# A minibinder against PurS, variant by variant

The target was phosphoribosylformylglycinamidine synthase subunit PurS from a candidate division WOR-3 bacterium.

Target sequence: MPDFRVSVIVRMREDLPEPQGMALEKVLKRLGYDKIREIRVGKVIEFNASGESKEEVKKVVENLAKSIFSNPVIEDFEIRIEEQ

Starting binder: GIYANVGVFQTINGIYYLWLIKERNGEIRMLSRRADTLEEAAEILRNYIRSVKKEAEELGEEVEFDLDVYSQRPEDLEKLREVMEKVLEEEVGN

This is the structural model for those sequences.
Amino acid sequence: MPDFRVSVIVRMREDLPEPQGMALEKVLKRLGYDKIREIRVGKVIEFNASGESKEEVKKVVENLAKSIFSNPVIEDFEIRIEEQ
Amino acid sequence: GIYANVGVFQTINGIYYLWLIKERNGEIRMLSRRADTLEEAAEILRNYIRSVKKEAEELGEEVEFDLDVYSQRPEDLEKLREVMEKVLEEEVGN
């Protein structure tokens, strides 16, 4: 059965401020990195999954990303899948 | 010395996201956690502050804290700020 490497990239929605990135920007300014602006922090969830096809795995992962990996009220996600 | 920004963000659906951003000699370390209740969020913040204070004490260094509080629920912001500021005051004031 084919095995796939999956990356789910989760980011705060573009139309929402991302407070951890804002806080990190303050820290970088204290260190003199004044030319770095609009920092946004997200997360990547990586794992292996088995399935008959990439399409089958993607559908399962999309359901997990919507329900478990992200907070759909405030976050968007992107799924990357590679066969191994 | 150690500089630490600690903070909390409450979403419209009542979820709390907490962070610690710690800087020492140009090195930055970051932690984040999710909480489902205000009580859990307050405990996470308390633990972050205690962790940094313990590190500073072991190194014989000063520590500076900043607190940032955000909420997508305007009616909750004042209480959230009061709770989080009290946690910081309790842990840093003595």
């Amino acid at each position: 059965m084919p095995d796939f490497r999956v990356s789910v990239i989760v980011r705060m929605r573009e139309d929402l401020p991302e407070p951890q990135g804002m806080a990190l920007e303050k820290v970088l300014k204290r260190l003199g990195y004044d030319k770095i602006r609009e920092i946004r922090v997200g997360k990547v969830i990586e794992f292996n999954a088995s399935g008959e096809s990439k399409e089958e795995v993607k559908k399962v992962v999309e359901n997990l990303a919507k329900s478990i990996f992200s907070n759909p009220v405030i976050e968007d996600f992107e799924i990357r899948i590679e066969e191994q | 010395g150690i500089y630490a920004n600690v903070g909390v963000f409450q979403t419209i659906n009542g979820i709390y996201y907490l962070w610690l951003i710690k800087e020492r000699n140009g090195e930055i370390r970051m932690l984040s956690r999710r909480a489902d209740t205000l009580e859990e969020a307050a405990e996470i913040l308390r633990n972050y502050i205690r962790s940094v204070k313990k590190e500073a004490e072991e190194l014989g260094e000063e520590v500076e804290f900043d607190l940032d509080v955000y909420s997508q629920r305007p009616e909750d912001l004042e209480k959230l700020r009061e709770v989080m500021e009290k946690v910081l005051e309790e842990e840093v004031g003595n």

All structures and binding outcomes described here were computed, and none was measured.

## The loop near target V73 and the sheet face

The first variant combined I12R, at a loop residue resting on target V73, with S32D, at a third-strand residue grazing target Q20. The pair was predicted to be neutral for binding, so the starting design remained the parent. Both new residues kept the old contacts, suggesting that these sites tolerate a charge.

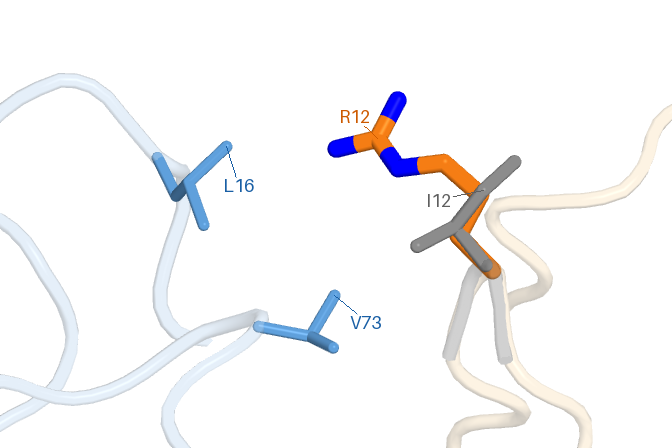
Binder replacement I12R, with the old side chain in gray, the new one in orange, and target L16 and V73 in blue. These views use one predicted model apiece and draw its polar contacts as dashes; the discussion ignores those that don't recur across predictions.

Next came Y3D, N5I and W19N. On the binder's first strand, Y3 had lain against target V27 and R30, and N5 had brushed target A23, K26 and V27; on the second, W19 had covered target P19, Q20 and A23. The prediction was a large regression from the parent. No reliable pose emerged, plausibly because two aromatic contacts were removed together.

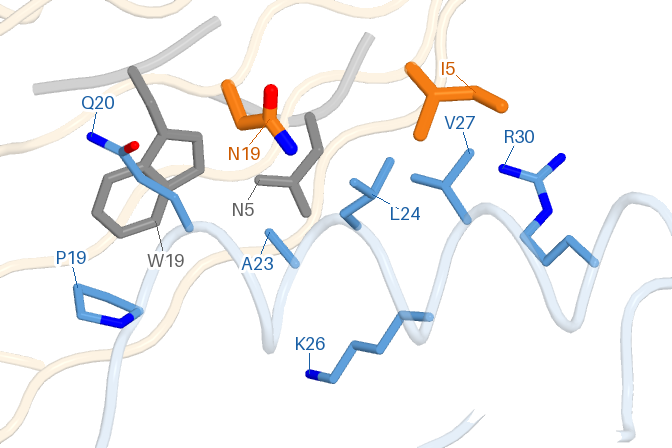
W19N and N5I near target P19, Q20, A23 and V27.

Y3K, F9A and Y70V replaced three binder rings, which had touched target V27 and R30, M12 and P19, and P19 and M22, respectively. I read the prediction as a heavy loss for binding. The binder could not be placed confidently; lost packing was a likely cause, though no single replacement could be blamed.

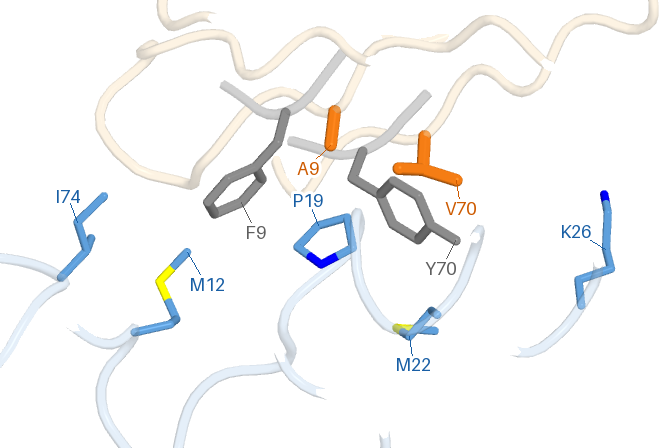
F9A and Y70V near target M12, P19 and M22.

## Along the target helix

N13M changed a loop residue on target V73, and E23P a second-strand residue on target V27 and L31. With both, the complex was expected to be less stable. Binder M13 only skimmed target N71 and V73. Binder P23 kept its contacts, but binder I28 lost target V27, perhaps because proline disturbed the strand pairing.

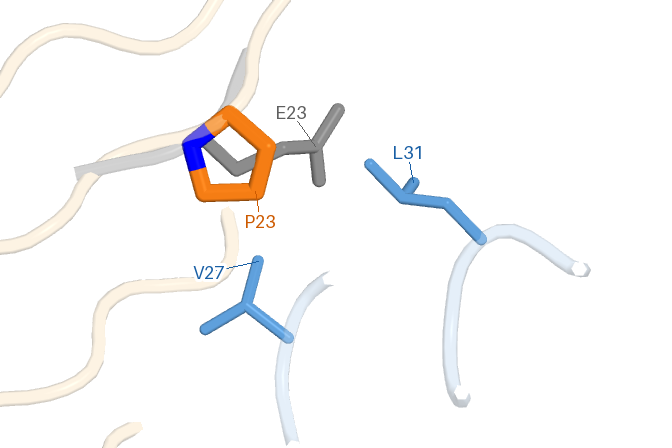
E23P beside target V27 and L31.

E23K altered that same contact with target V27 and L31, while E64S replaced the fourth-strand salt-bridge partner of target R30. The predicted hold on the target was far looser. There was no dependable pose, but trading two acids for a lysine and a serine probably suited the nearby arginine poorly.

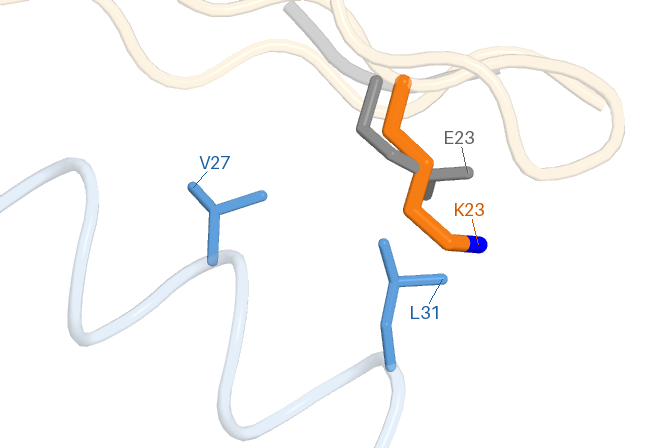
E23K beside target V27 and L31.

M30L changed a third-strand residue on target Q20 and L24, and Y70R a fourth-strand residue on target P19 and M22. Together they were computed to be neutral for binding and were not kept. Binder L30 met target V41 instead, while R70 preserved the tyrosine's contacts, so a ring seemed dispensable there.

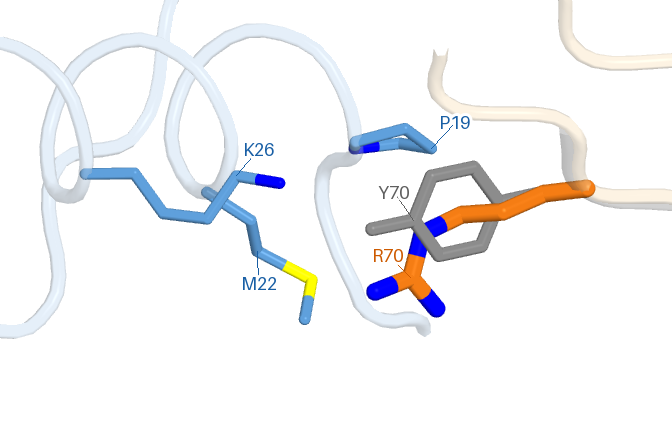
Y70R near target P19, M22 and K26.

E23D shortened the acid lying on target V27 and L31, and M30I replaced the methionine on target Q20 and L24. The prediction showed essentially no change from the parent, which stayed. Binder D23 touched target L31 and formed a salt bridge with target R30, while I30 retained target L24. Lost packing on target V27 may have offset the new bridge.

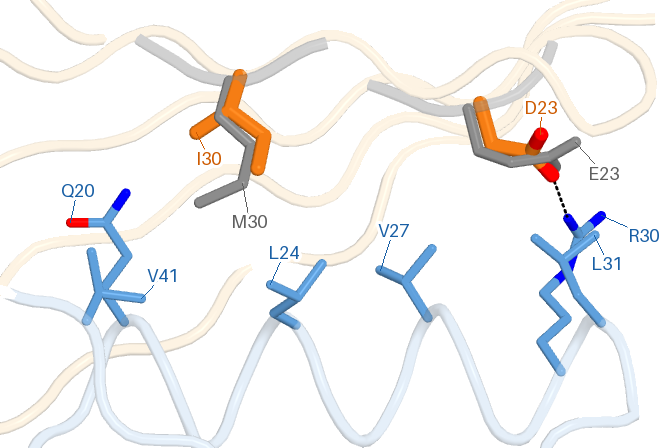
E23D and M30I near target L24, V27, R30 and L31.

Y3R replaced the ring on target V27 and R30, alongside L31N at a binder residue grazing target Q20. To my eye, this was a plain predicted loss. Binder R3 sat against the like-charged target R30, and the salt bridge from binder E64 disappeared, making repulsion a reasonable explanation.

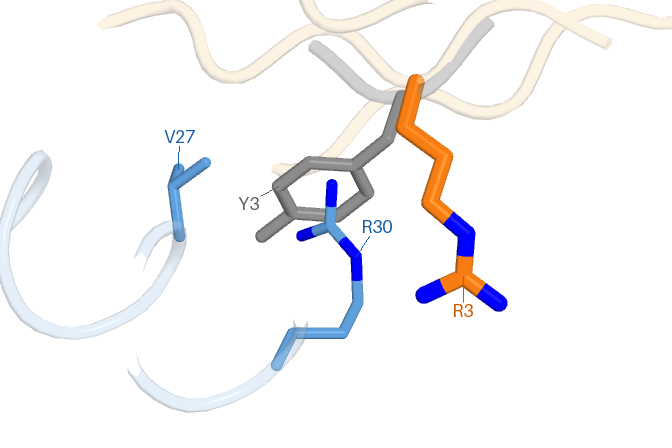
Y3R beside target V27 and R30.

N5D changed a light contact with the target helix, while E64S and D68Y replaced the acids paired with target R30 and K26. With these three, the modelled complex was much less stable. No trustworthy pose remained, and I suspect the removal of both salt bridges.

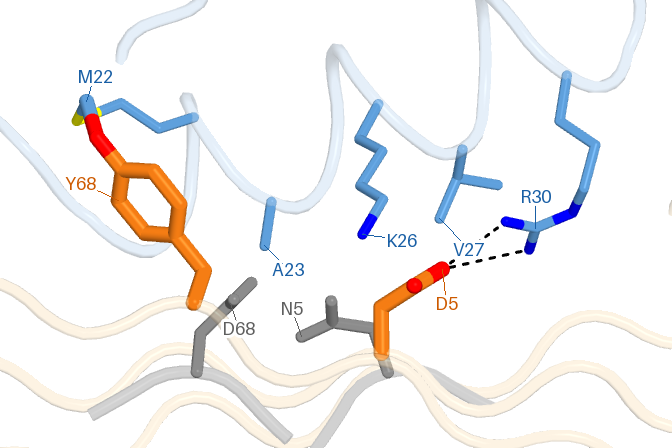
N5D and D68Y near target A23, K26 and R30.

## The patches around target I74, P19 and L24

T11W enlarged a first-strand residue on target I74, and Y17S shrank a second-strand residue lightly touching target N71, I74 and E75. The predicted effect was a looser hold. Binder W11 added target M12, but S17 made no lasting contact. Either the added bulk or the missing tyrosine could have been responsible.

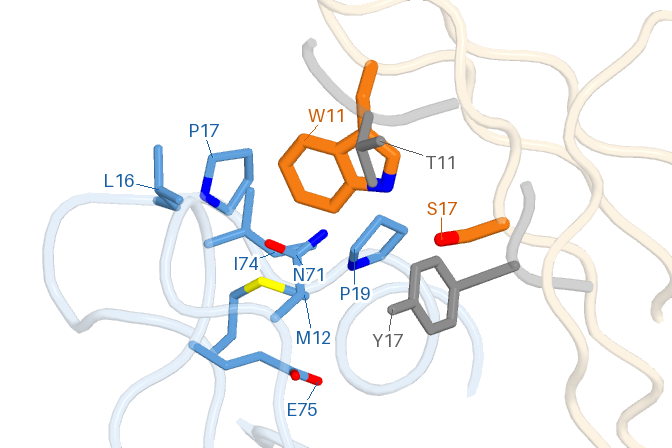
T11W and Y17S near target M12, N71, I74 and E75.

F9Y added a hydroxyl to the ring on target M12 and P19, and E23K reversed the charge beside target V27 and L31. The pair was predicted to be strongly unfavorable for binding. As in the earlier E23K variant, no convincing pose was found, which cast suspicion on the lysine without isolating it.

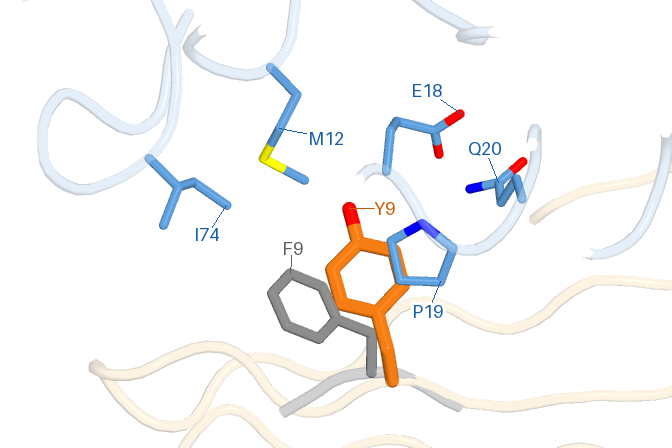
F9Y near target M12, P19 and I74.

Y17Q changed the light contact with target N71, I74 and E75, while I28F replaced a third-strand residue nestled against target L24, V27 and L31. The computed result was a regression from the parent. Binder Q17 brushed target Q20 and E75; F28 retained only target L24, which binder M30 lost. The ring probably fitted this hydrophobic patch less well than isoleucine.

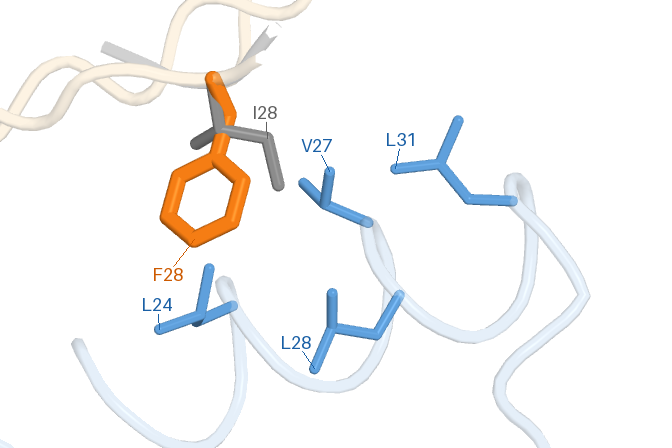
I28F among target L24, V27, L28 and L31.

## The rim, from target R30 to the loops

Y3F removed the hydroxyl from the ring on target V27 and R30, and K79D changed a binder helix residue with no steady target contact. As I read it, this was a predicted gain for binding, and the variant became the parent. Binder F3 kept the same partners and D79 gained none, so the contacts did not explain the gain.

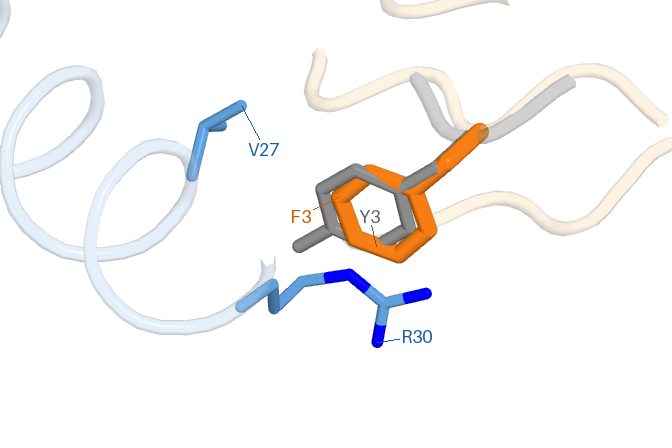
Y3F beside target V27 and R30.

The next variant carried N25D, in a loop without steady target contact; Y70V, where the parent's ring lay on target P17 and P19; and Q72M, in a loop grazing target L16 and I74. With these, the complex was expected to be more stable, and all three were carried forward. Binder V70 kept target P19, M72 still touched lightly, and D25 made no lasting contact, leaving the cause unclear.

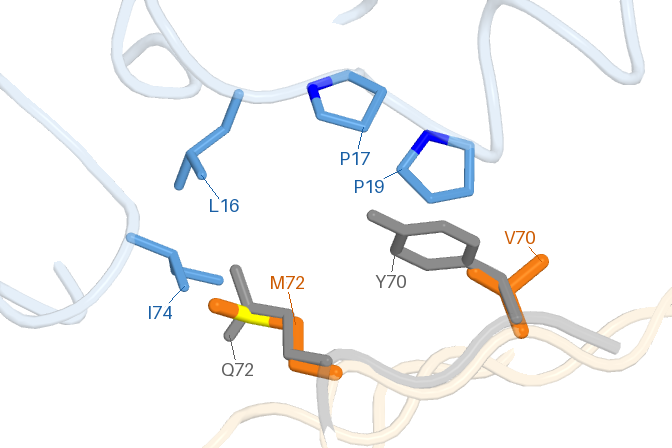
Y70V and Q72M near target L16, P17, P19 and I74.

T11S trimmed a methyl group from the residue on target I74, while V83Y changed a binder helix position outside the interface. The predicted hold tightened, and this became the parent. Binder S11 stayed on target I74, and Y83 made no steady contact. Binder I12 and N13 settled back onto target V73, and N13 hydrogen-bonded to target N71, although F3 lost target V27. The smaller serine may have let the loop approach, but it was not tested alone.

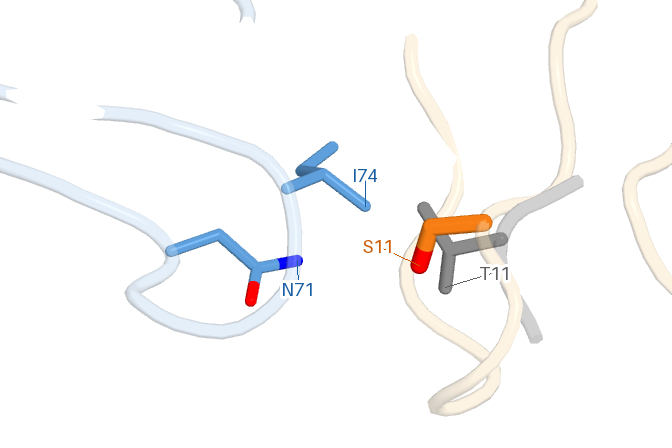
T11S beside target N71 and I74.

I2Y changed a first-strand residue with no steady partner, and N13D the loop residue on target N71 and V73. The pair was modelled as neutral for binding and was not retained. Binder D13 preserved both contacts, suggesting that an acid could serve there, and Y2 stayed unengaged. Contacts lost elsewhere, including binder I12 with target V73, had little apparent cost.

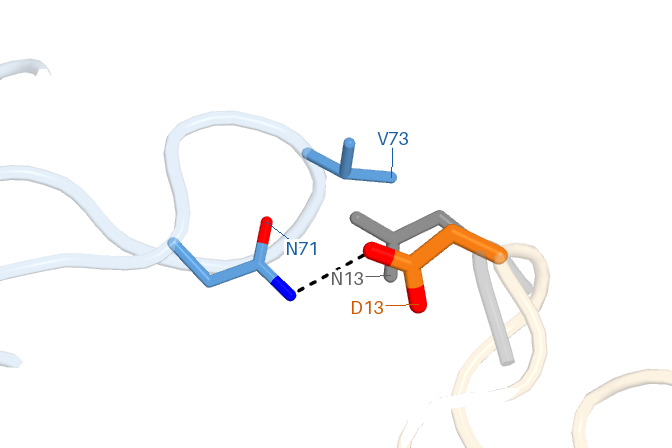
N13D beside target N71 and V73.

## The binder's first and fourth strands

F9Y, S11D and D68W changed the ring on target M12 and P19, the serine on target I74, and the acid paired with target K26. The prediction was a large step back from the parent. Binder Y9 kept its partners, D11 hydrogen-bonded to target N71, and W68 lay on target M22, A23 and K26. Those additions apparently could not repay the lost salt bridge and binder N13's lost contacts with target N71 and V73.

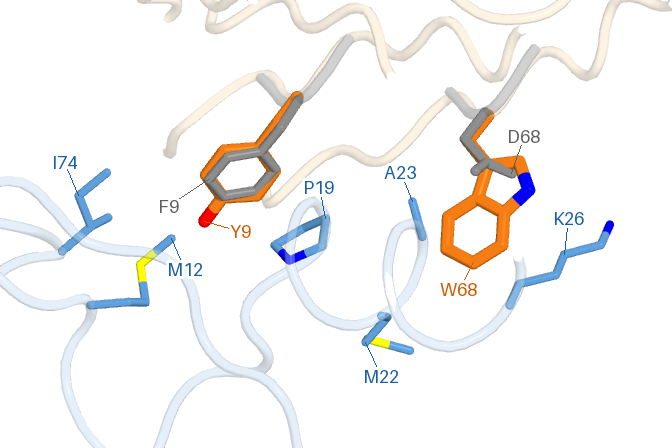
F9Y and D68W near target M12, P19, M22 and K26.

F9D, L31M and E64V replaced the binder's ring on target M12 and P19, its light contact with target Q20, and its bridge to target R30. I saw a predicted loss for binding here. Binder D9 kept only target P19, M31 still grazed target Q20, and V64 had no steady partner. Reduced hydrophobic packing and the missing bridge were both plausible causes.

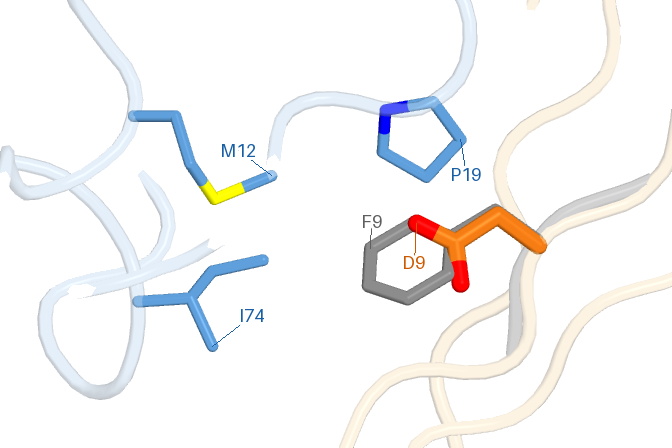
F9D near target M12, P19 and I74.

F3I replaced the ring on target R30, and V70Q the valine on target P19. With both, the complex was expected to be far less stable. Binder I3 still met target R30, but the bridge from binder E64 was gone, and Q70 scarcely reached target P19. The ring may have helped position the arginine for that bridge, though the glutamine could also have mattered.

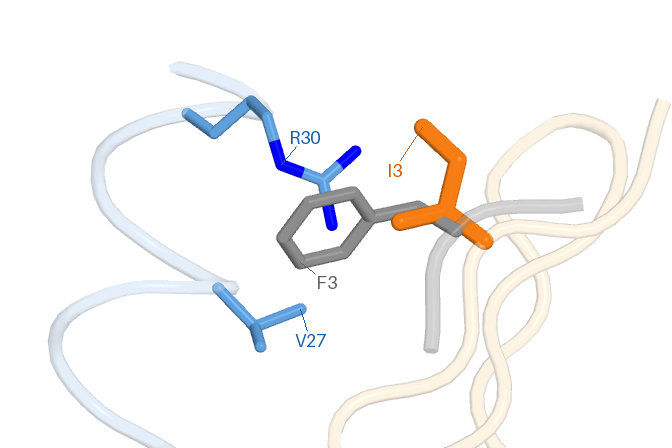
F3I beside target V27 and R30.

## The interface as a whole

The best design carried Y3F, T11S, N25D, Y70V, Q72M, K79D and V83Y. It was predicted to bind far better than the starting binder, with a confidently modelled interface.

Final binder: GIFANVGVFQSINGIYYLWLIKERDGEIRMLSRRADTLEEAAEILRNYIRSVKKEAEELGEEVEFDLDVVSMRPEDLEDLREYMEKVLEEEVGN

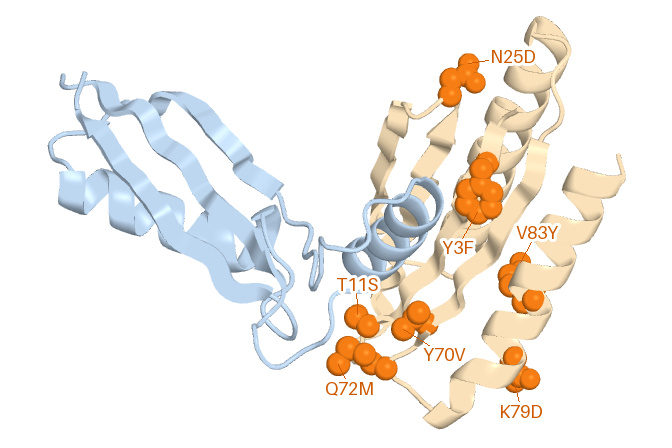
The final complex, with the target in pale blue, the binder in pale orange, and side chains that differ from the start as orange spheres.

The predictions favored a hydrophobic sheet face against the target helix. Binder F9 covered target M12 and P19, W19 covered target P19, Q20 and A23, and I21, I28 and M30 gathered around target L24. Binder position 3 did best with an aromatic ring against target R30, whereas valine sufficed at position 70.

Around that face, they favored acids: binder E64 for target R30, D66 and D68 for target K26, and glutamate or aspartate at binder position 23. At target N71, V73 and I74, the best design used a small S11, hydrogen bonds from N13 and Y17, and packing from I12 and M72.

The predictions argued against charge at binder position 3, lysine or proline at 23, large rings at 11 or 28, and giving up binder F9, Y17, W19, E64 or D68. Every variant combined replacements, so each of these preferences remains an inference.